The target was the thioredoxin-like protein YdfQ from Bacillaceae.

Target sequence: MREFKQLTSIAMVKNFVQSHSLTFLFISRPDCSVCHGLFPQVQALMSHYPEIKPGHINADQVPETAGEFSVFTVPVLLLFVEGKEYLREARIVHLQLLDEKVGRIYKNVAG

Starting nanobody, numbered sequentially along its chain: QVQLQESGGGLVQAGGSLRLSCTTSGFKRPVITLSWFRQAPGEEREFVGEIDVIEDSTRYADSVKGRFTISRDNAKNTFYLQMNSLKTEDTAVYYCARPRGLYFGGNYNEDYDPWGQGTQVTVSS

In silico complex, binder last:
């Protein structure tokens, strides 16, 4: 399973998205049971995409996330290419559809 | 170092066609968004059009819509600007530039880096 970088401040989050060509953000809260069930499955999915740099945000720890990414509930999954958001899944996440969407983007940008 | 280089400019009669190329080099990954600009003598630089190959979308300035088409080659290192039904008003130096969407303060800021050096297109009557 892929280890996700723990992003503990908005400055870390911005630097993470800016510093890598492909970044994926998993945004959760500690009291989100759906997030707990989903996260291991997303970790497994990210193992198929080695060039994606995955990061995790605890929205309670980084409250600026709401303003920066328009995140008002959890879970939220974001994929950035060259600092631009190309994928957003929220609330109800369908892993097979997520894999298809991530795969399409990955095919276009990974070498 | 990363570079964009335009080619294919020249002299063409009104009503004619010309295809410009923008070759990308030195990039770690394929360039996925590219914009074309032009600048006529004494005028400000003007947006012509843009392609985003992930979204499979193009957009164009009203002045060129329906006449100009942007595409990328299969090798993912060259973008084209196909210019049809050319008018004398299309005379300009044409530039390609890569958008650098920077995510700051909850807003997406459009900026361009790098820029090509430009290629002259002259449309005669």
């Amino acid at each position: 399973m892929r280890e996700f970088k723990q992003l503990t401040s908005i400055a870390m989050v911005k630097n993470f998205v800016q510093s890598h060509s492909l970044t994926f953000l998993f945004i959760s809260r500690p009291d989100c049971s759906v997030c707990h069930g989903l996260f291991p499955q997303v970790q497994a999915l990210m193992s198929h995409y080695p060039e994606i740099k995955p990061g995790h945000i605890n929205a309670d720890q980084v409250p600026e996330t709401a303003g920066e990414f328009s995140v008002f509930t959890v879970p939220v999954l974001l994929l950035f290419v060259e600092g631009k958001e190309y994928l957003r899944e929220a609330r109800i996440v369908h892993l097979q559809l997520l894999d298809e969407k991530v795969g399409r983007i990955y095919k276009n940008v990974a070498g | 170092q990363v570079q964009l280089q335009e080619s294919g400019g020249g002299l063409v009669q009104a009503g004619g066609s010309l295809r410009l190329s923008c070759t990308t080099s030195g990039f770690k990954r394929p360039v996925i968004t590219l914009s074309w600009f032009r600048q006529a003598p004494g005028e400000e630089r003007e947006f012509v059009g843009e392609i985003d190959v992930i979204e499979d979308s193009t957009r164009y300035a009203d002045s060129v819509k329906g006449r100009f088409t942007i595409s990328r080659d299969n090798a993912k290192n060259t973008f084209y600007l196909q210019m049809n039904s050319l008018k004398t008003e299309d005379t300009a130096v044409y530039y390609c530039a890569r958008p650098r969407g920077l995510y700051f303060g909850g807003n997406y800021n459009e900026d361009y880096d790098p820029w090509g050096q430009g290629t002259q297109v002259t449309v005669s009557s």

All structures and outcomes described here are computed predictions, plausible but unverified by experiment.

## Variant 1: I32P and G105T

In the nanobody's CDR1, I32 rested against the target's V81, Y86 and V109, while G105 in CDR3 grazed target E68. Given I32P and G105T, the variant was expected to bind less well than the starting design, which remained the current lead.

The model could not place it with confidence. Proline may have distorted CDR1 and covered the hydrophobic patch poorly, though either swap could have been responsible.

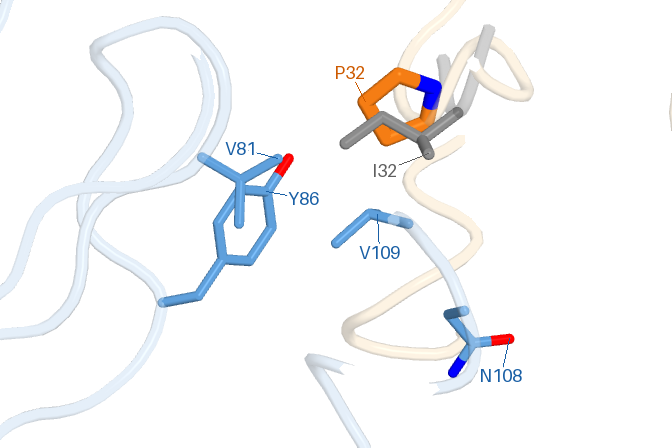
I32P, with the old side chain gray, the new one orange, and target V81, Y86, N108 and V109 blue. Only one of the repeated predictions is pictured each time, with dashes for its possible hydrogen bonds; the text goes by what most predictions agree on, which may be fewer bonds.

## Variant 2: I54T and F104S

I54 in CDR2 lay against target V81, Y86 and I105, and F104 in CDR3 brushed target K14 and E68. For I54T with F104S, the model expected binding to fall.

No reliable pose emerged. Both swaps traded a hydrophobic side chain for a smaller, polar one, which probably left less nonpolar surface to bury.

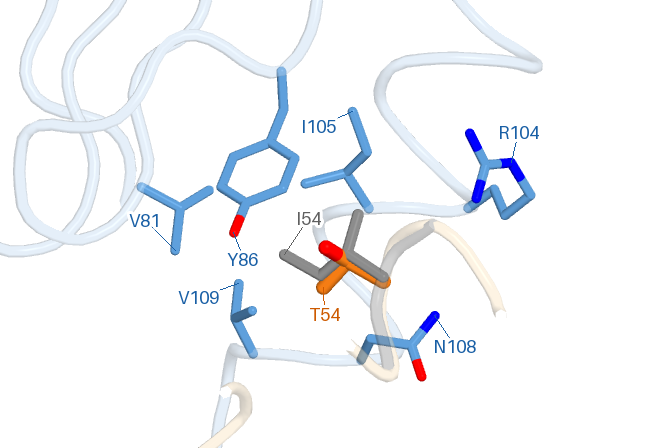
I54T, overlaid on the earlier pose, near target V81, Y86 and I105.

## Variant 3: R98P and Y108E

In CDR3, R98 formed a salt bridge with target E82, while Y108 had no lasting contact. R98P with Y108E was best thought of as a predicted downgrade to binding.

The pose was uncertain, but proline could not have kept the salt bridge and may also have strained the base of the loop.

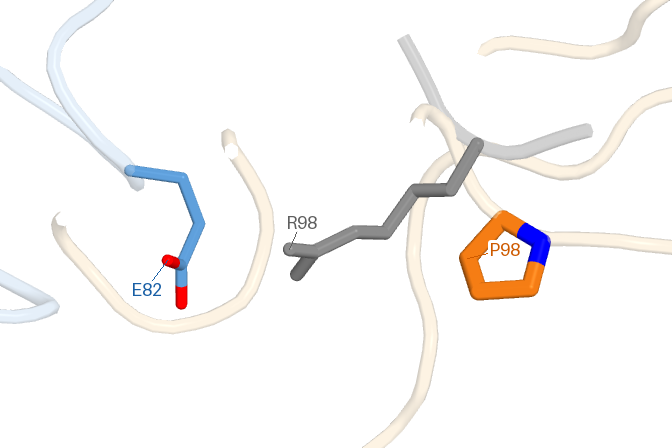
R98P beside target E82.

## Variant 4: P30R and Y108S

P30 in CDR1 lightly touched target N108 and V109, and the binder's Y108 had no steady partner. Under P30R and Y108S, predicted binding was roughly preserved, and the current lead stayed.

Although the model settled on no clear pose, the tie suggested that neither original side chain was essential at this stage.

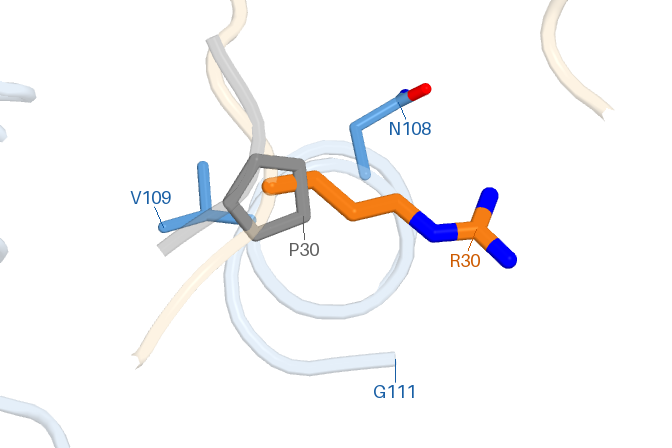
P30R near target N108, V109 and G111.

## Variant 5: P30R and Y103R

The swap at the lightly engaged P30 returned, now with one at Y103 in CDR3. That tyrosine hydrogen-bonded to the backbone of target E68 and leaned on target F69 and F80. P30R with Y103R yielded a binder predicted to grip far more firmly, and it became the current lead.

R30 made no steady contact. R103 formed backbone-to-backbone hydrogen bonds with target G83 and E85 and lay along target K84, despite their like charges. Binder L102 gained contact with target K14 and V17, and binder N107 bonded to the target's E68 backbone, while I32 lost target V109. A repositioned CDR3 was the likely source of the gain, although Y103R was never tested alone.

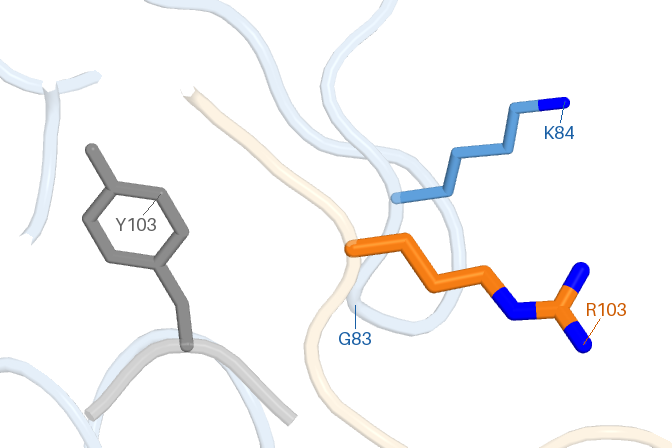
Y103R near target G83 and K84, with the earlier binder overlaid on the variant's pose.

## Variant 6: T33I and G101F

T33 in CDR1 skimmed target Y86, and G101 in CDR3 sat loosely by target Q18, E82 and G83. Looking at T33I and G101F, the predicted binding verdict was unfavorable.

I33 made only faint contact. F101 settled against target E82 and K84, and binder F104 reached target V17, but binder L102 came away from target K14, V17 and Q18. These shifts did not reveal which swap was costly.

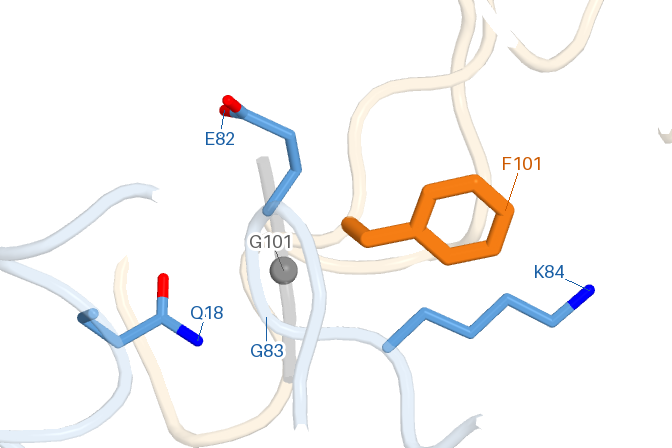
G101F among target Q18, E82, G83 and K84.

## Variant 7: I32L and R100L

The binder's I32 rested on target V81, and R100 in CDR3 used its backbone to hydrogen-bond with target Q18. Given I32L and R100L, the variant was expected to fall far short of the current lead in binding.

There was no dependable pose to inspect. Leucine's different branching may have fitted poorly at position 32, or losing the arginine may have altered CDR3.

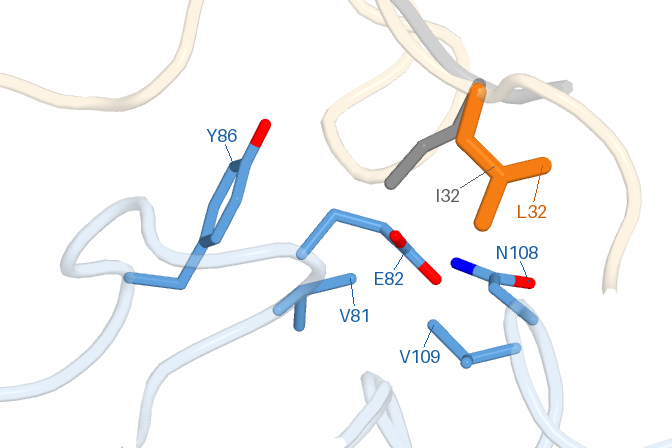
I32L near target V81, Y86 and V109.

## Variant 8: R29K and D52Y

R29 in CDR1 paired with the charge of target E51 and touched target V109. D52 in CDR2 formed a salt bridge with target K84 and was hydrogen-bonded and packed to target Y86. For R29K with D52Y, the model expected binding to fall sharply.

The complex was left unresolved. Lysine kept the charge at position 29, so the likelier culprit was the bulky, neutral tyrosine replacing a compact acid.

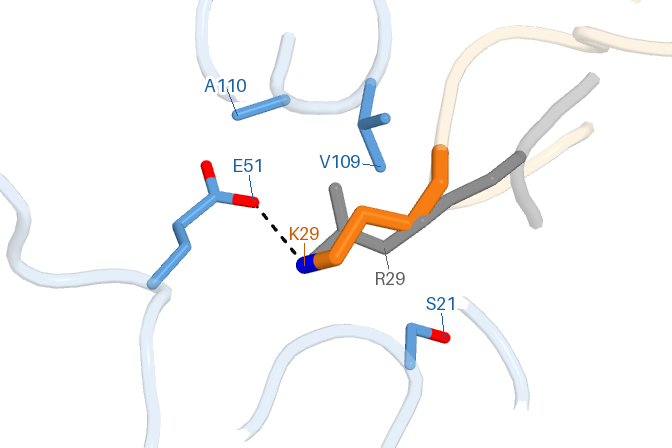
R29K near target S21, E51, V109 and A110.

## Variant 9: S57T and G105T

S57 in CDR2 had no stable contact, while the binder's G105 now grazed target F69, S70, E85 and R88. S57T with G105T amounted to a major downgrade in modelled binding.

No trustworthy pose explained it. Glycine allows backbone angles that threonine resists, so CDR3 may have lost a shape it needed.

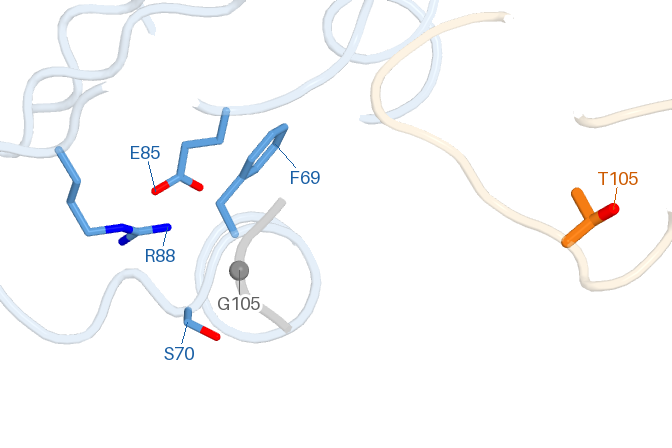
G105T, overlaid on the earlier pose, near target F69, S70, E85 and R88.

## Variant 10: E55K and N107R

E55 in CDR2 made a salt bridge with target K84 and lay against target Y86. N107 in CDR3 bonded to the target's E68 backbone. Under E55K and N107R, predicted binding was severely impaired.

The variant could not be placed reliably. Repulsion between the new lysine and target K84 was a plausible cause, as was arginine's extra bulk in CDR3.

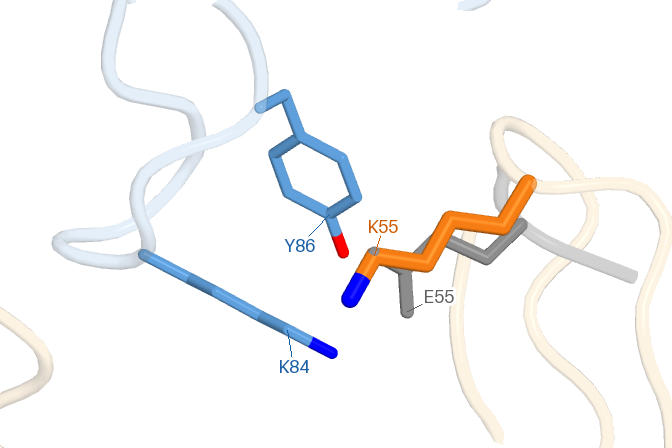
E55K beside target K84 and Y86.

## Variant 11: D52W and G105Y

The binder's D52 held target K84 and Y86, and its G105 sat lightly by target F69, S70, E85 and R88. D52W with G105Y yielded a binder expected to grip far less firmly than the current lead.

Its pose remained in doubt. The swaps removed an acid and a flexible glycine, and either large ring may also have crowded the interface.

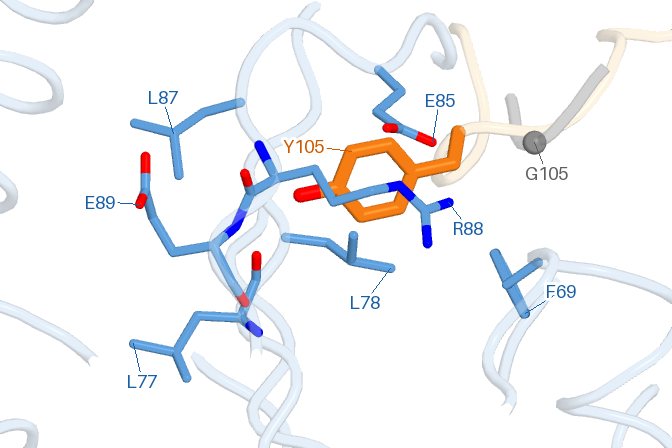
G105Y, overlaid on the earlier pose, near target F69, E85 and R88.

## Variant 12: R29F and G101F

The binder's R29 bridged to target E51 and touched V109, while its G101 only brushed target Q18, E82 and G83. Looking at R29F and G101F, the computed binding verdict was strongly favorable. This became the current lead, with P30R and Y103R retained.

F29 spread across target S21, E51, V109 and A110. F101 lay against target K84 and bonded through its backbone to target Q18. Binder K28 took over the salt bridge to E51, and R30 and R103 bonded to the backbones of target K107 and E68, respectively. Binder L102 lost the same contacts as in variant 6.

Because G101F appeared in both variants, the difference lay in adding R29F, omitting T33I, or both. The ring at position 29 probably buried more surface while its neighbor supplied the charge.

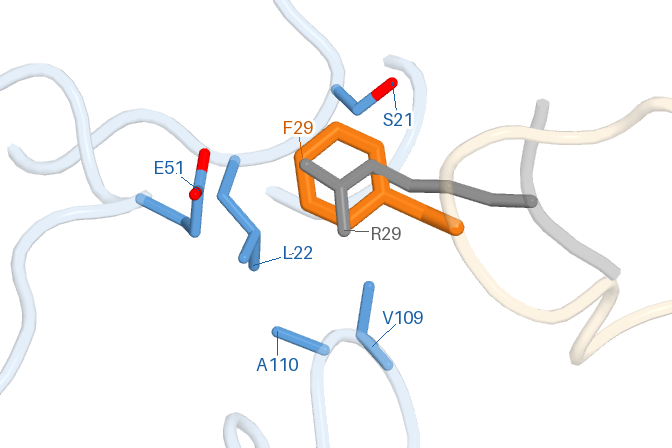
R29F among target S21, L22, E51, V109 and A110.

## Variant 13: D52W and G105N

In the current lead, D52 still engaged target K84 and Y86, and G105 skimmed target K14 and E68. Given D52W and G105N, the variant was expected to fall short of that lead in binding.

W52 leaned on K84 but lost the salt bridge and the contacts with Y86, whereas N105 kept glycine's faint contacts. The missing acid was therefore the likelier cause.

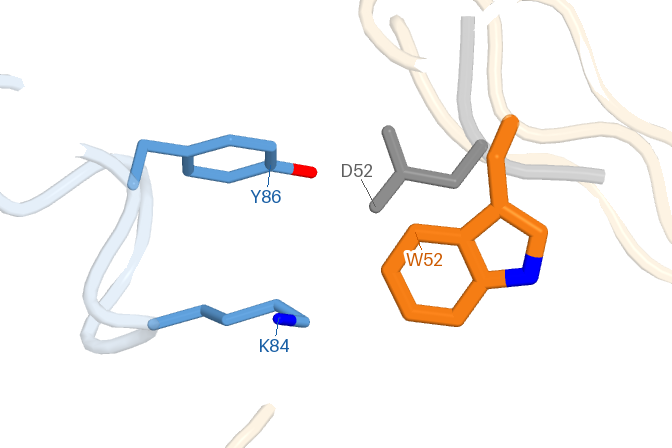
D52W beside target K84 and Y86.

## Variant 14: D52E and R100H

The binder's D52, partner to target K84 and Y86, was lengthened, and its R100, now just grazing target Q18 and E82, became histidine. For D52E with R100H, the model expected binding to fall.

E52 kept its hold on Y86, but neither it nor binder E55 bridged to K84, and H100 found no steady partner. Binder F104 gained target K14, V17 and F69, while binder G106 lost its bond to target E68 and Y108 left target K84. Aspartate's short reach seemed to matter along with its charge.

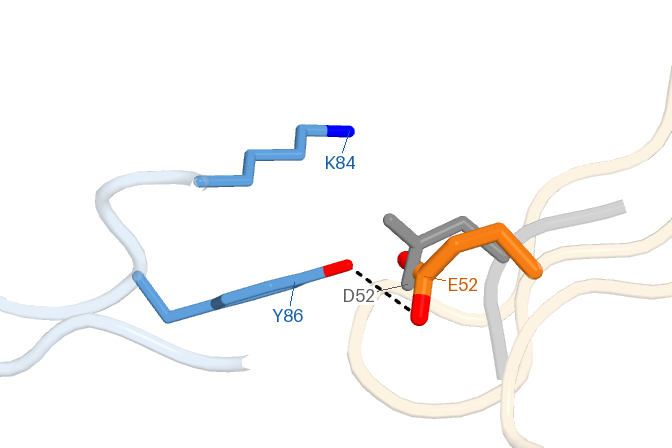
D52E beside target K84 and Y86.

## Variant 15: I54E and Y108Q

The binder's I54 nestled against target Y86, I105 and N108. Its Y108, initially idle, now hydrogen-bonded to the backbone of target G83 and E85 and rested on K84. I54E with Y108Q was best read as a large predicted downgrade to binding.

No convincing pose was found. As with I54T, a polar group probably suited the hydrophobic patch poorly, and burying a charge is especially costly. Losing the ring at position 108 may have contributed.

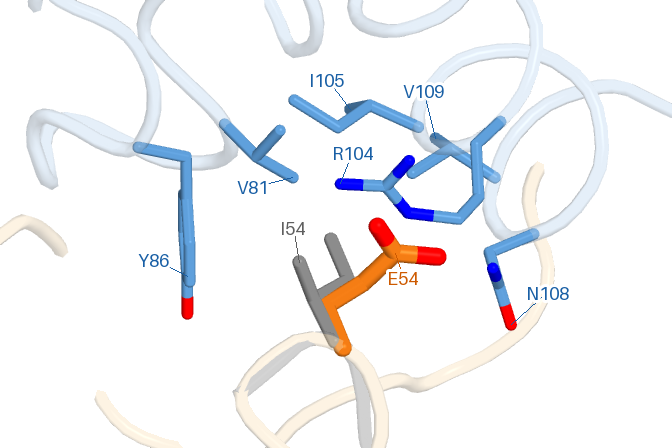
I54E, overlaid on the earlier pose, near target Y86, I105 and N108.

## Variant 16: R30P and R103Y

These swaps restored the starting residues. R30 had bonded to the backbone of target K107 and V109, while R103 held target E68 by a salt bridge and hydrogen bond and lay on F69. Under R30P and R103Y, modelled binding was impaired.

P30 merely brushed target V109, Y103 met target F69 and F80 without bonding to E68, and binder Y108 lost its bond to target E85. The arginines, as a pair, apparently helped through polar contacts.

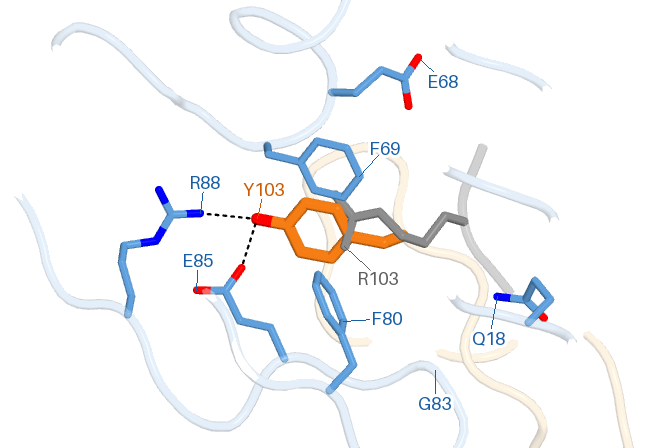
R103Y near target E68, F69 and F80.

## Variant 17: I32V and Y108F

The binder's I32 covered target V81, Y86 and V109, and its Y108 engaged target G83, K84 and E85. I32V with Y108F yielded a binder predicted to grip about as firmly as the current lead, which was kept.

V32 made only light contact, F108 had no steady partner, and binder G106 lost its bond to target E68. New packing of binder F104 against target K14, E68 and F69 may have compensated.

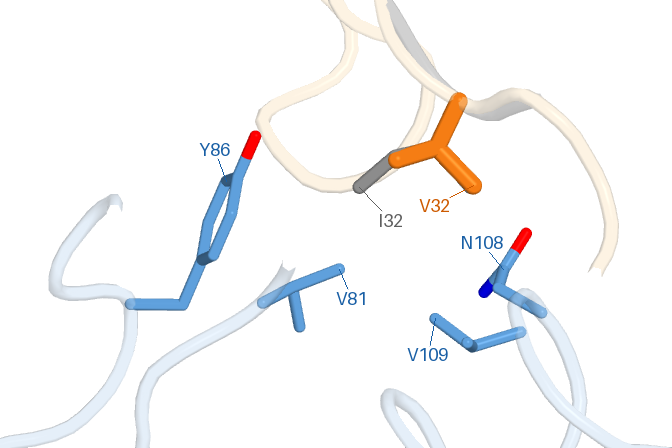
I32V near target V81, Y86, N108 and V109.

## Variant 18: E55V and F101W

The binder's E55 bridged to target K84 and touched Y86, while its F101 contacted target Q18 and K84. Looking at E55V and F101W, the predicted binding verdict was neutral, and neither swap was carried forward.

V55 still lay against Y86. W101 stayed on K84 and made a backbone-to-backbone bond with target E82, and binder F29 gained target L22. The salt bridge from position 55 seemed dispensable, or else these gains offset its loss.

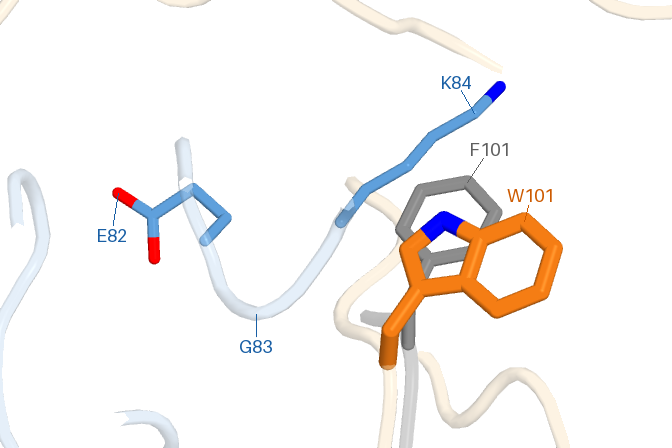
F101W beside target E82, G83 and K84.

## Variant 19: F29I and G105I

The binder's F29 covered target S21, E51, V109 and A110, and its G105 grazed target K14 and E68. Given F29I and G105I, the variant was expected to bind less well than the current lead.

I29 reached target E82 but gave up E51 and A110, and binder I105 had no lasting contact. Binder F104 gained packing, but R103 left target F69, and G106 and Y108 lost bonds to target E68 and E85, respectively. Both the missing ring and a stiffer CDR3 may have mattered.

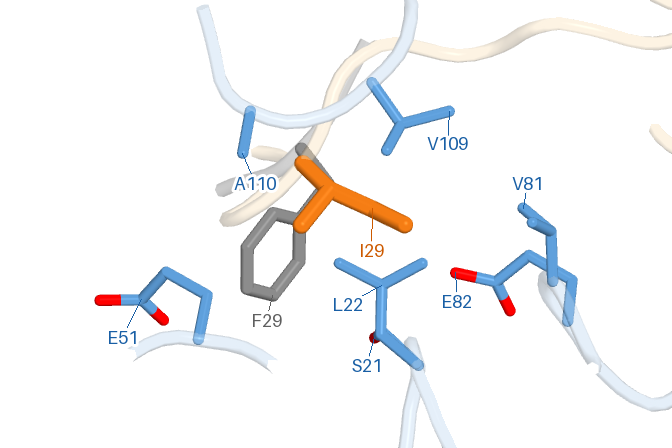
F29I among target S21, E51, E82, V109 and A110.

## What the predictions favored

The best design was variant 12, carrying R29F, P30R, G101F and Y103R. It was predicted to bind far better than the start, with a confidently modelled interface.

Final sequence: QVQLQESGGGLVQAGGSLRLSCTTSGFKFRVITLSWFRQAPGEEREFVGEIDVIEDSTRYADSVKGRFTISRDNAKNTFYLQMNSLKTEDTAVYYCARPRFLRFGGNYNEDYDPWGQGTQVTVSS

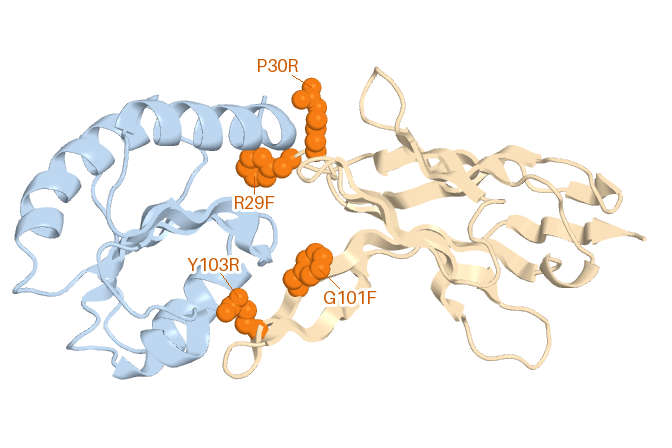
The final complex, with the target pale blue, the binder pale orange and side chains that differ from the start as orange spheres.

Because swaps came in pairs, preferences at single positions remained inferences. The predictions favored aliphatic side chains at binder positions 32 and 54, facing the target's V81, Y86, I105 and V109. Isoleucine suited both, and valine appeared tolerable at 32. Beside them, the short acid D52 best matched target K84 and Y86, with support from binder E55.

In CDR1, the model preferred an aromatic ring at 29, flanked by K28 pairing with target E51 and R30 bonding to the target's backbone. In CDR3, it favored arginines at 98 and 103 for target E82 and E68, an aromatic ring at 101 against target K84, and glycine at 105. Binder G106 and Y108 added hydrogen bonds that seemed replaceable.

The changes to avoid, by these predictions, were proline or leucine at 32, a longer or bulkier residue at 52, polar residues at 54, positive charge at 55, proline at 98, and any of the larger residues tried at 105.